Single and paired substitutions in a minibinder against an N-acetyltransferase domain

The target is an N-acetyltransferase domain-containing protein from Pseudomonadota, and the binder is a 70-residue minibinder.

Target sequence: MSEITIRPIVADDLAGILAVQQACYGEGFLEPGDALASRWARSPAVCLVALHGADVVGYLLSHAWHAWTPPKLHVPLPAPDAADVLWFVHDMAIAPAGRGQRLGEQLYATASASAHAQGLRQSRLVAVQGADVFWRRLGYQPADVDGAALAALRAVYGEDAELMERALP

Starting binder sequence: MRRRRRTRSERRRYLESILRWLQETYAILLKRLVELLSQGDDSNAPAIEALQARMRRIRAAMREVRRELR

Predicted starting complex, target first:
């Protein structure tokens, strides 16, 4: 019985992360490797993999952020900004092989504790494909955004997209 | 208790930042669409259709934000 390990992402994990992404998402959501790598390069303490033995079975990508709009998809993050006071959860995915073990909750718990240790006290994310149920259970709720912002978000992420936020205790 | 509301200047800057975000996202998706089309591979048809649909929605959202900025 192989042990589950949760640890920060390293460069050798890229292939495993892309395999999990492929298993979980359609072709239109796959991101270039350099865009993904920019996220953990910028915020290594809050970008994690879940391993079953040697196999990557899940990941969480997140970073500090400054804007109420999400970062641009599919391109590397810009340089860090002194105004980066939000913890933005970019993506979390669990491969079928990793399901049934609460790995999403474990990845989140580790990443959120690290974000809090860095002084981040507010969090945002975009929930898609019905994921808002999971995030509500973790204390997230829809962000108070006007109709123009919500419409723009849904134009980019899909009709079911929700911008969600919480305070980090 | 009511949340604080943006002033008129703050709202204008906010809408302008949304418009810029939409424009830049559209440009990124257009580049990706051109890449898929240049491959000439019929298996890309669902991805092409999904990108085109998303780009149409983004154009509509940009029109709405521009209207509010007037």
């Amino acid at each position: 019985m192989s042990e589950i390990t949760i640890r920060p992402i390293v460069a050798d994990d890229l292939a495993g992360i892309l395999a999990v992404q492929q298993a979980c998402y359609g072709e239109g959501f796959l991101e270039p490797g350099d865009a993904l790598a920019s996220r953990w390069a910028r915020s290594p303490a809050v970008c994690l993999v879940a391993l079953h033995g040697a196999d990557v079975v899940g990941y969480l990508l997140s970073h500090a952020w400054h804007a109420w709009t999400p970062p641009k998809l599919h391109v590397p993050l810009p340089a860090p900004d002194a105004a980066d006071v939000l913890w933005f959860v970019h993506d979390m995915a669990i491969a079928p092989a990793g399901r049934g073990q609460r790995l999403g909750e474990q990845l989140y718990a580790t990443a959120s504790a690290s974000a809090h240790a860095q002084g981040l006290r507010q969090s945002r994310l975009v929930a898609v494909q019905g994921a808002d149920v999971f995030w509500r259970r973790l204390g997230y709720q829809p962000a108070d955004v006007d109709g123009a912002a919500l419409a723009a978000l849904r134009a980019v992420y899909g009709e079911d997209a929700e911008l969600m936020e919480r305070a980090l205790p | 208790m009511r949340r604080r509301r943006r002033t008129r200047s703050e709202r204008r800057r906010y809408l302008e930042s949304i418009l810029r975000w939409l424009q830049e996202t559209y440009a990124i998706l257009l580049k990706r669409l051109v890449e898929l089309l240049s491959q000439g591979d019929d298996s890309n048809a669902p991805a092409i259709e999904a990108l085109q649909a998303r780009m149409r929605r983004i154009r509509a959202a940009m029109r709405e934000v521009r209207r509010e900025l007037r």

Every structure and every effect on binding described here is computed, not measured; the effects are plausible, but they remain predictions.

Round 1 makes I18V/E24R in the starting design, which serves as the first reference, the best design so far. The pair is predicted to destabilize the complex by a large margin, and the reference stands. Both residues lie in the binder's first helix. In the reference, I18 rests against the target's A149, and E24 forms a salt bridge with the target's K72. With the pair in place, the model cannot position either new side chain with confidence. An arginine at 24 would set positive charge against the positive K72, which may account for part of the loss, though the two changes are not separated.

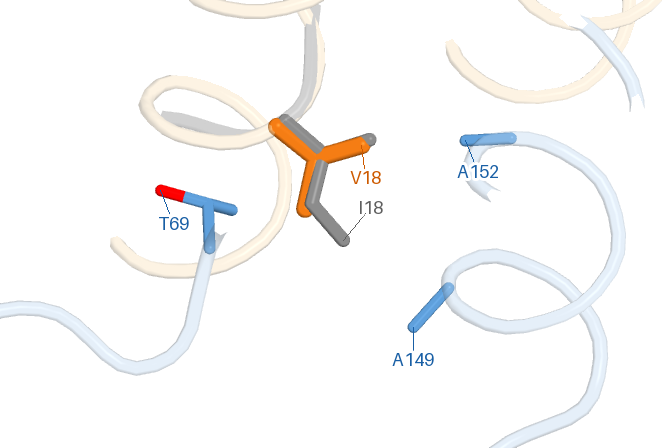
Close-up of I18V in the binder, laid onto the earlier design's pose, with the old side chain in gray, the new one in orange and the target's T69, A149 and A152 in blue. Here and below, any dashes link polar atoms that lie close in one sampled model; only those that persist from model to model count as bonds in the text.

Round 2 tests R32G/I58V on the same reference. The result is a predicted loss, plain but not large, and neither substitution is kept. R32, near the end of the first helix, has no lasting contact with the target before or after the change. I58, in the second helix, sits on the target's A155 and V156, and the valine still reaches both. The contacts therefore do not explain the loss. Valine does offer slightly less greasy surface than isoleucine, which could matter here.

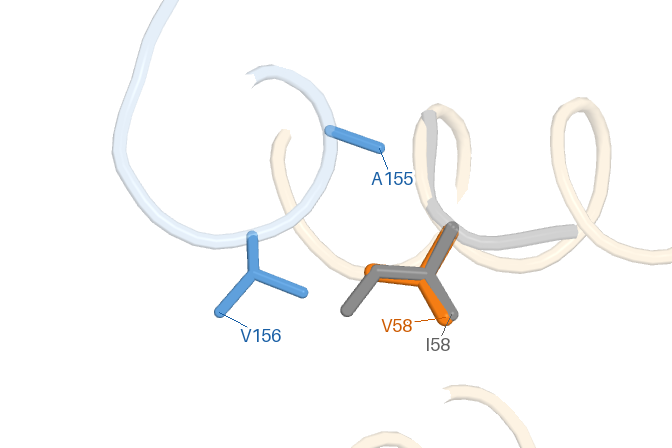
Close-up of I58V in the binder beside the target's A155 and V156.

Round 3 introduces A47R/R57A, both in the second helix. By the model, this design is more likely to bind, and it becomes the new reference with both substitutions carried forward. A47 merely rests on the target's E27; R47 forms a salt bridge with E27 and also reaches the target's L30. The binder's A50 gains contact with E27 too. At 57, the arginine's hydrogen bond to the backbone of the target's A155 disappears, while the alanine still touches that residue. Opposite charges at 47 and E27 offer a likely reason for the gain, but the pair was tested only together.

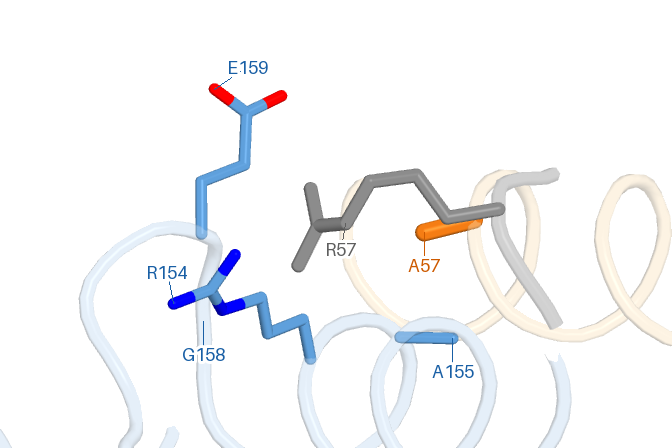
Close-up of R57A in the binder, with the target's R154, A155, G158 and E159.

Round 4 applies P46A/R47A, the second of which returns position 47 to its original alanine. The pair is predicted to impair binding, so the reference keeps P46 and R47. P46 touches the target's E27, and A46 does not. A47 still lies against E27 but has neither the salt bridge nor the contact with L30. Elsewhere, the binder's L29 loses the target's H74 and A50 loses E27. The missing positive charge opposite E27 probably contributes, though P46A may have a share.

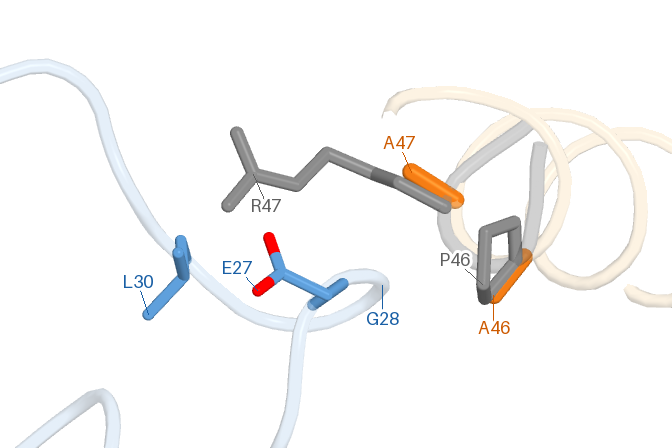
Close-up of P46A and R47A in the binder, with the target's E27, G28 and L30.

Round 5 combines L15S/L22I in the first helix. The model expects a large loss, and the reference is unchanged. L15 only grazes the target's A148, and S15 makes no lasting contact. L22 and its isoleucine replacement both rest on the target's A152. Nearby, the binder's Y14 trades its hydrogen bond with the target's D146 for contact with A149, I18 loses A148, and R54 gains a hydrogen bond to the backbone of A155. These modest shifts do not explain so large an effect; exchanging a greasy leucine for a polar serine is one possible factor.

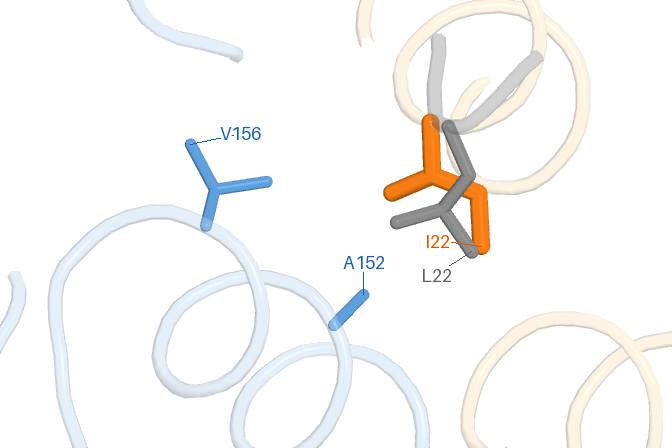
Close-up of L22I in the binder beside the target's A152 and V156.

Round 6 pairs I28F in the first helix with I58A in the second. The complex is predicted to be destabilized severely, and both isoleucines stay in the reference. I28 lies against the target's K72 and V75, while I58 covers A155 and V156. Neither replacement can be placed with confidence, so there are no new contacts to interpret. Phenylalanine is bulkier than isoleucine and alanine much smaller, so a poor fit in size at one or both sites is a reasonable guess.

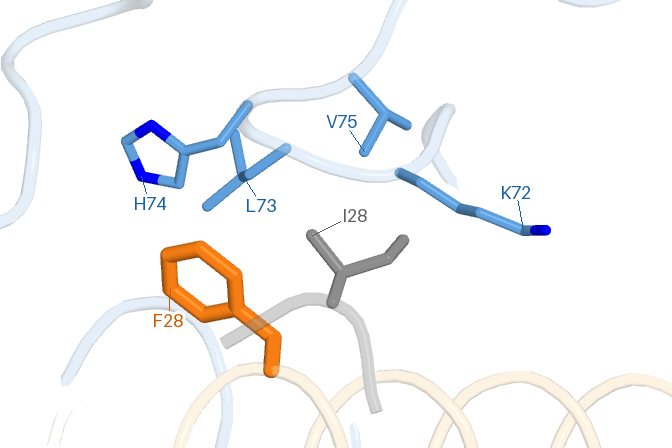
Close-up of I28F in the binder, with the target's K72, L73, H74 and V75.

Round 7 tries M1K/I58E. This design is much less likely to bind, by the model, and the reference holds. Residue 1, in the binder's loop before the first helix, has no lasting contact with the target as methionine or as lysine. E58 remains against A155 and V156, the same two target residues that I58 covers, while the binder's L29 loses H74. Placing a negative charge on the greasy side chains of A155 and V156 is a likely cause, though M1K was not tested apart from it.

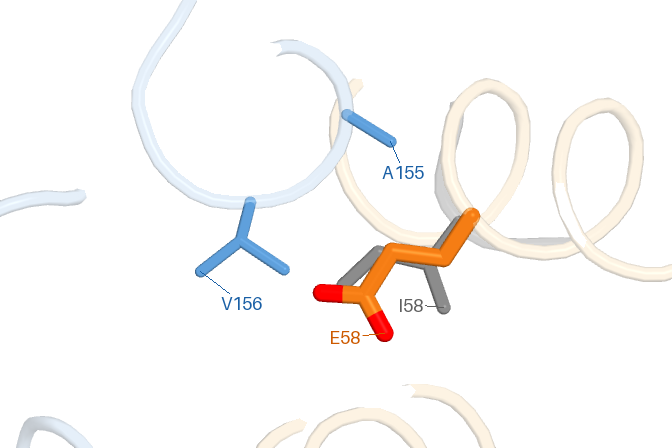
Close-up of I58E in the binder beside the target's A155 and V156.

Round 8 makes I18L/L22Q, two changes on the first helix. A large predicted loss follows, and neither is adopted. In the current reference, I18 touches the target's W68, A148 and A149, and L22 rests on A152. The model has no trustworthy placement for L18 or Q22. Glutamine brings a polar group to a spot where leucine meets an alanine, which may be unfavorable. Leucine is as greasy as isoleucine but differently shaped, and this round cannot say how much that matters.

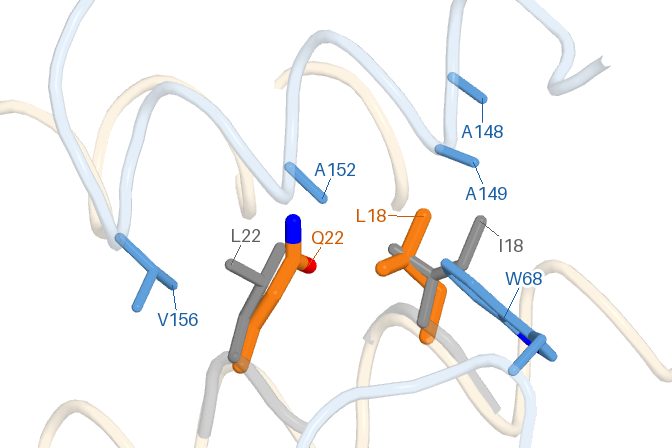
Close-up of I18L and L22Q in the binder, laid onto the earlier design's pose, with the target's W68, A148, A149, A152 and V156.

Round 9 pairs M1E with R47M. Binding is predicted to be impaired, plainly rather than drastically, and R47 is retained. Residue 1 again has no lasting contact in either form. M47 lies against the target's E27 and G28, but it cannot keep the salt bridge with E27, and the contact with L30 goes as well. The binder's L29 and A50 also lose H74 and E27, respectively. As with alanine at this position, the lost charge pairing is the likeliest explanation, although M1E came along with it.

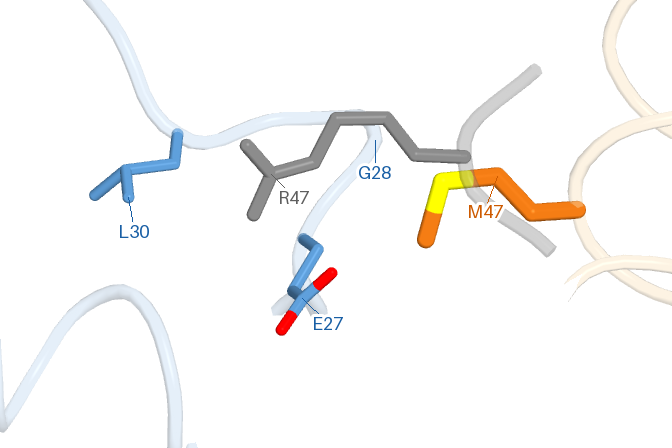
Close-up of R47M in the binder, with the target's E27, G28 and L30.

Round 10 replaces two polar residues of the first helix with leucine, Y14L/E24L. The complex is predicted to be strongly destabilized, and the reference keeps both original residues. Y14 touches the target's W68 and D146 and hydrogen-bonds to D146; E24 holds its salt bridge with K72. Neither leucine receives a confident position. Leucine can form neither a side-chain hydrogen bond nor a salt bridge, so the loss of polar partners at D146 and K72 is a sensible inference, without a way to divide it between the two.

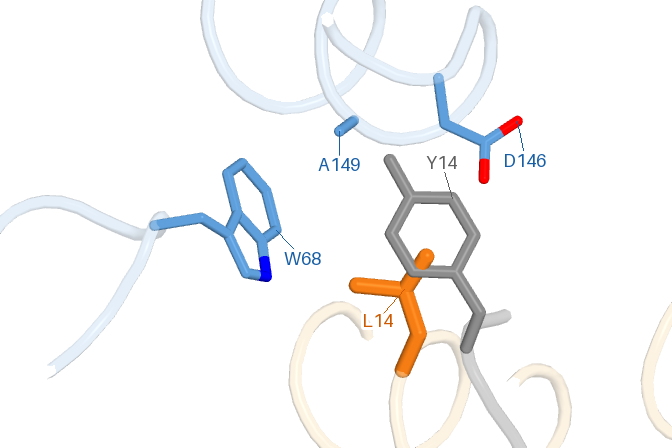
Close-up of Y14L in the binder, with the target's W68, D146 and A149.

Round 11 makes one substitution, Y14H. It brings a predicted gain, and H14 enters the new reference. Like the tyrosine, the histidine rests on the target's W68 and hydrogen-bonds to D146, though it no longer packs against D146. In the loop before the first helix, the binder's R3 gains a salt bridge with the target's D144. Because Y14H stands alone, the predicted gain belongs to it. Histidine is aromatic, like tyrosine, but can also carry positive charge, which may suit the acidic D146.

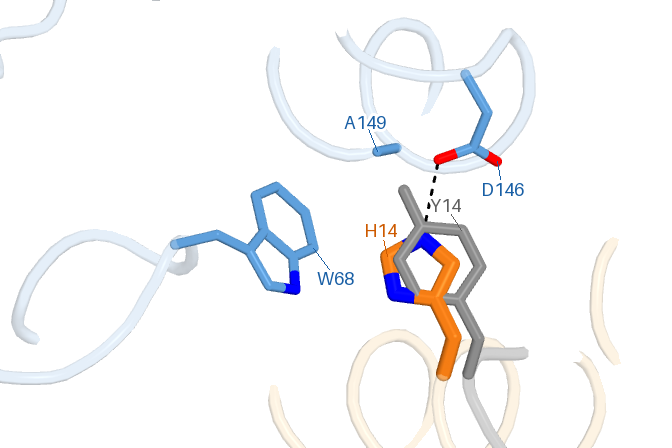
Close-up of Y14H in the binder, with the target's W68, D146 and A149.

Round 12 tests R3K/L15I. The predicted binding is essentially unchanged, and the reference stays as it is. R3 makes a salt bridge with the target's D144, a hydrogen bond from its own backbone to D144, and contact with D146. K3 does little more than graze D144. At 15, leucine and isoleucine alike just reach A148. The loss of so many contacts at position 3 without a net predicted penalty suggests that they contribute little, unless L15I compensates.

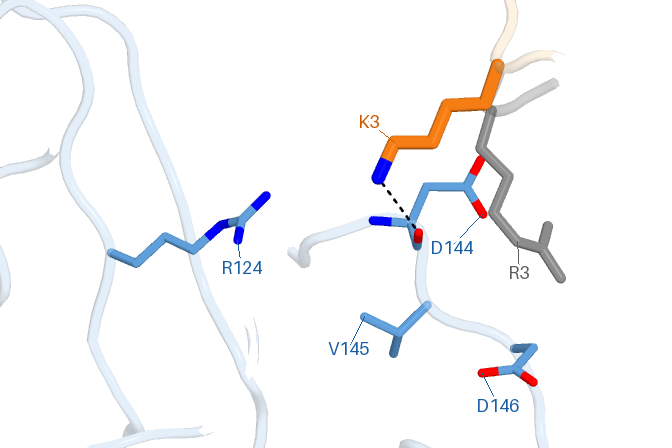
Close-up of R3K in the binder, with the target's R124, D144, V145 and D146.

Round 13 combines R2I in the loop with I28V in the first helix. The model sees no meaningful difference, so neither is carried forward. R2 and I2 both make only marginal contact with the target's D144. I28 lies against K72 and V75, whereas V28 meets H74 and V75. Valine is also greasy and only a little smaller than isoleucine, which may be why position 28 seems to accept it.

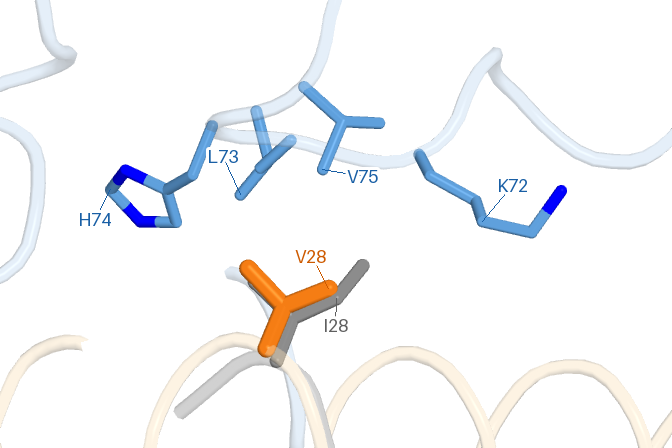
Close-up of I28V in the binder, with the target's K72, L73, H74 and V75.

Round 14 makes H14Y/W21F, restoring the original tyrosine at 14. The pair is much less likely to bind, by the model, and H14 and W21 remain. Y14 touches W68 and D146 but lacks the hydrogen bond to D146. W21, in the middle of the first helix, covers the target's T69, P70, A152, L153, V156 and Y157 and hydrogen-bonds to the backbone of P70. F21 keeps only T69, P70 and V156. Phenylalanine is smaller and has no hydrogen-bonding group, so W21F probably carries much of the loss, though the pair leaves this unproven.

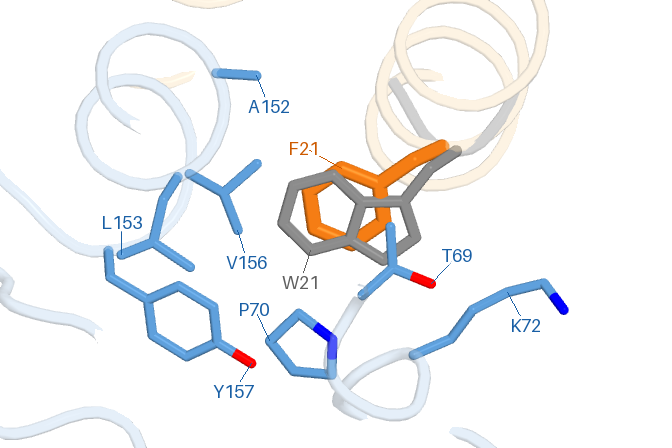
Close-up of W21F in the binder, with the target's T69, P70, K72, A152, L153, V156 and Y157.

Round 15 tries R3S in the loop and R54M in the second helix. The pair is predicted to improve binding, and both substitutions join the reference. S3 has no lasting contact, so every interaction R3 made with D144 and D146 is gone. R54 hydrogen-bonds to the backbone of the target's A155 and V156 and touches V156; M54 instead rests on G28. The binder's R47 also regains contact with L30. A tally of contacts would not foretell this gain. Methionine's uncharged, greasy side chain may suit its site better, but the two changes are not separated.

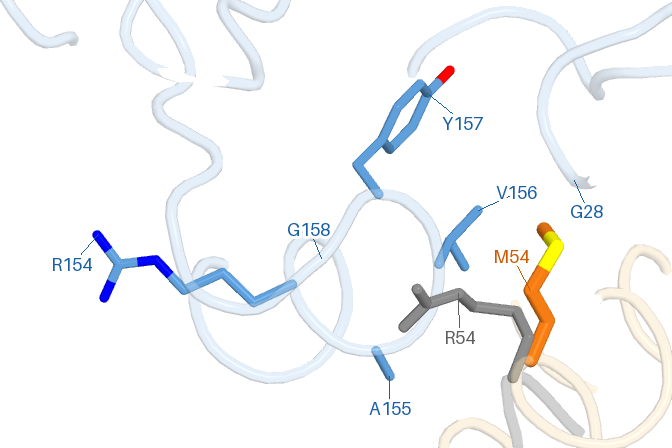
Close-up of R54M in the binder, with the target's G28, R154, A155, V156, Y157 and G158.

Round 16 returns to the central tryptophan with W21Y alone. It is a predicted loss of plain size, and W21 stays. Y21 still touches the target's T69, P70, K72 and V156, but A152, L153 and Y157 are no longer covered, and the hydrogen bond to the backbone of P70 is missing. The binder's R6 also loses its salt bridge with D146. Tyrosine is aromatic yet smaller than tryptophan, so the reduced coverage is a likely reason.

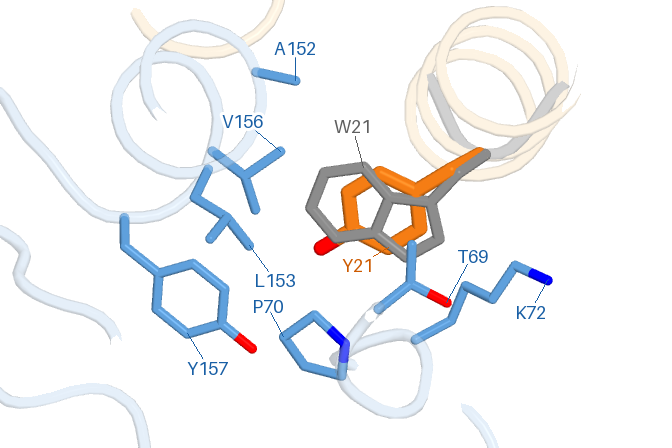
Close-up of W21Y in the binder, with the target's T69, P70, K72, A152, L153, V156 and Y157.

Round 17 makes L29A, again a single change in the first helix. The model predicts weaker binding, and L29 is kept. L29 rests on the target's H74, which A29 does not reach. In the second helix, P46 and A50 lose E27 and R47 loses L30, while M54 gains V156. Alanine's short side chain offers little greasy surface, a plausible source of the loss.

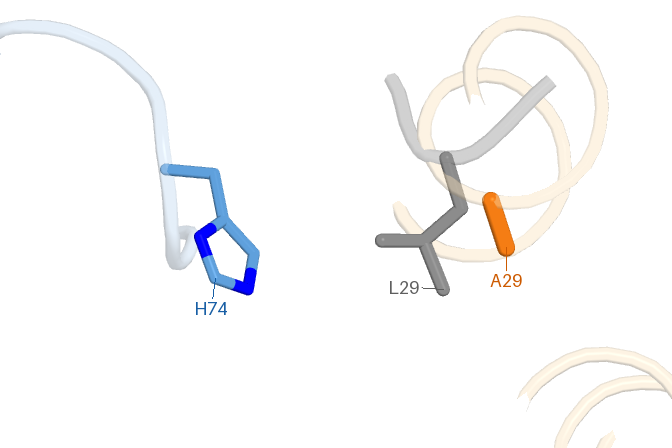
Close-up of L29A in the binder beside the target's H74.

Round 18 pairs L22Y in the first helix with R47Y in the second. The predicted effect is a large loss, and the reference is retained. L22 rests on A152, and R47 forms its salt bridge with E27 and touches L30. Neither tyrosine can be positioned reliably. Tyrosine at 47 gives up the positive charge facing E27, while tyrosine at 22 is bulkier than leucine; either could contribute.

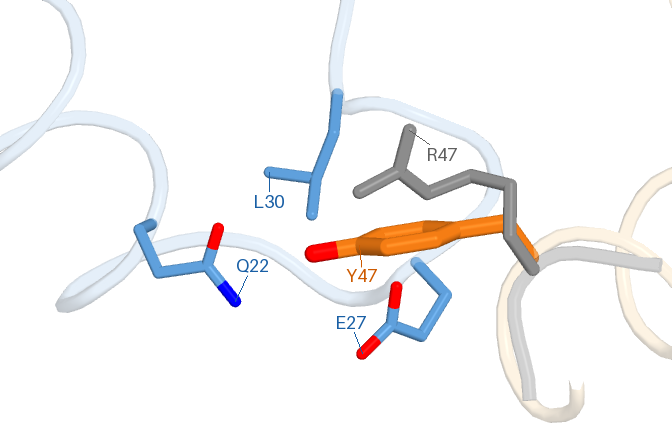
Close-up of R47Y in the binder, laid onto the earlier design's pose, with the target's Q22, E27 and L30.

The best design overall is the one from round 15. It differs from the start by R3S, Y14H, A47R, R54M and R57A, and is predicted to bind far better than the starting design.

Final binder sequence: MRSRRRTRSERRRHLESILRWLQETYAILLKRLVELLSQGDDSNAPRIEALQAMMRAIRAAMREVRRELR

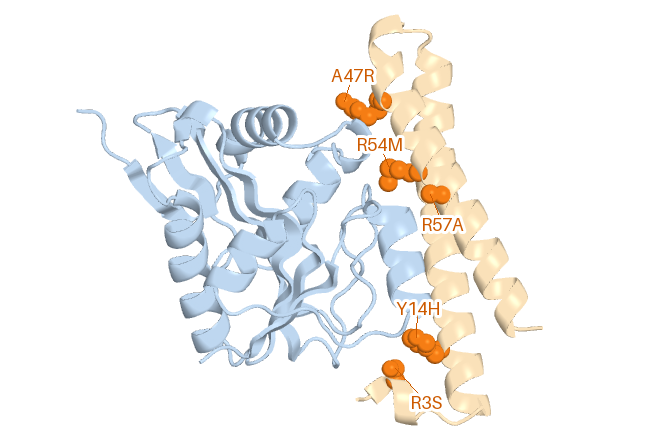
The whole final complex, with the target in pale blue, the binder in pale orange and the side chains that differ from the start as orange spheres.

Taken together, the predictions favor a binder that lays a greasy first helix along the target and places charges only where the target offers a partner. At the center, position 21 needs tryptophan: tyrosine alone brings a predicted loss, and phenylalanine does no better in its pair. Position 29 needs a greasy side chain larger than alanine to meet H74. Isoleucine at 18 and leucine at 22 should be left alone, since every change tried there came in a pair with a large predicted loss, though no single change was isolated. Position 28 appears to accept valine as well as isoleucine, while phenylalanine is doubtful. At 58, isoleucine is the safest choice over A155 and V156; valine, alanine and glutamate all appeared in pairs predicted to do worse.

The polar positions follow the target's charges. Position 47 favors arginine opposite E27, as alanine, methionine and tyrosine each came with a predicted loss. Position 24 favors glutamate opposite K72, with arginine and leucine both doubtful. Position 14 favors histidine beside W68 and D146, the one predicted gain here that rests on a single substitution.

Not every contact earns its place. The arginines at 3, 54 and 57 all interact with the target, yet the designs that replace them are predicted to do as well or better, always alongside a second change. What to avoid, then, is a charge that matches its neighbor's, a polar or charged group on the greasy patch, a smaller side chain at the central tryptophan, and the assumption that more hydrogen bonds must mean stronger predicted binding.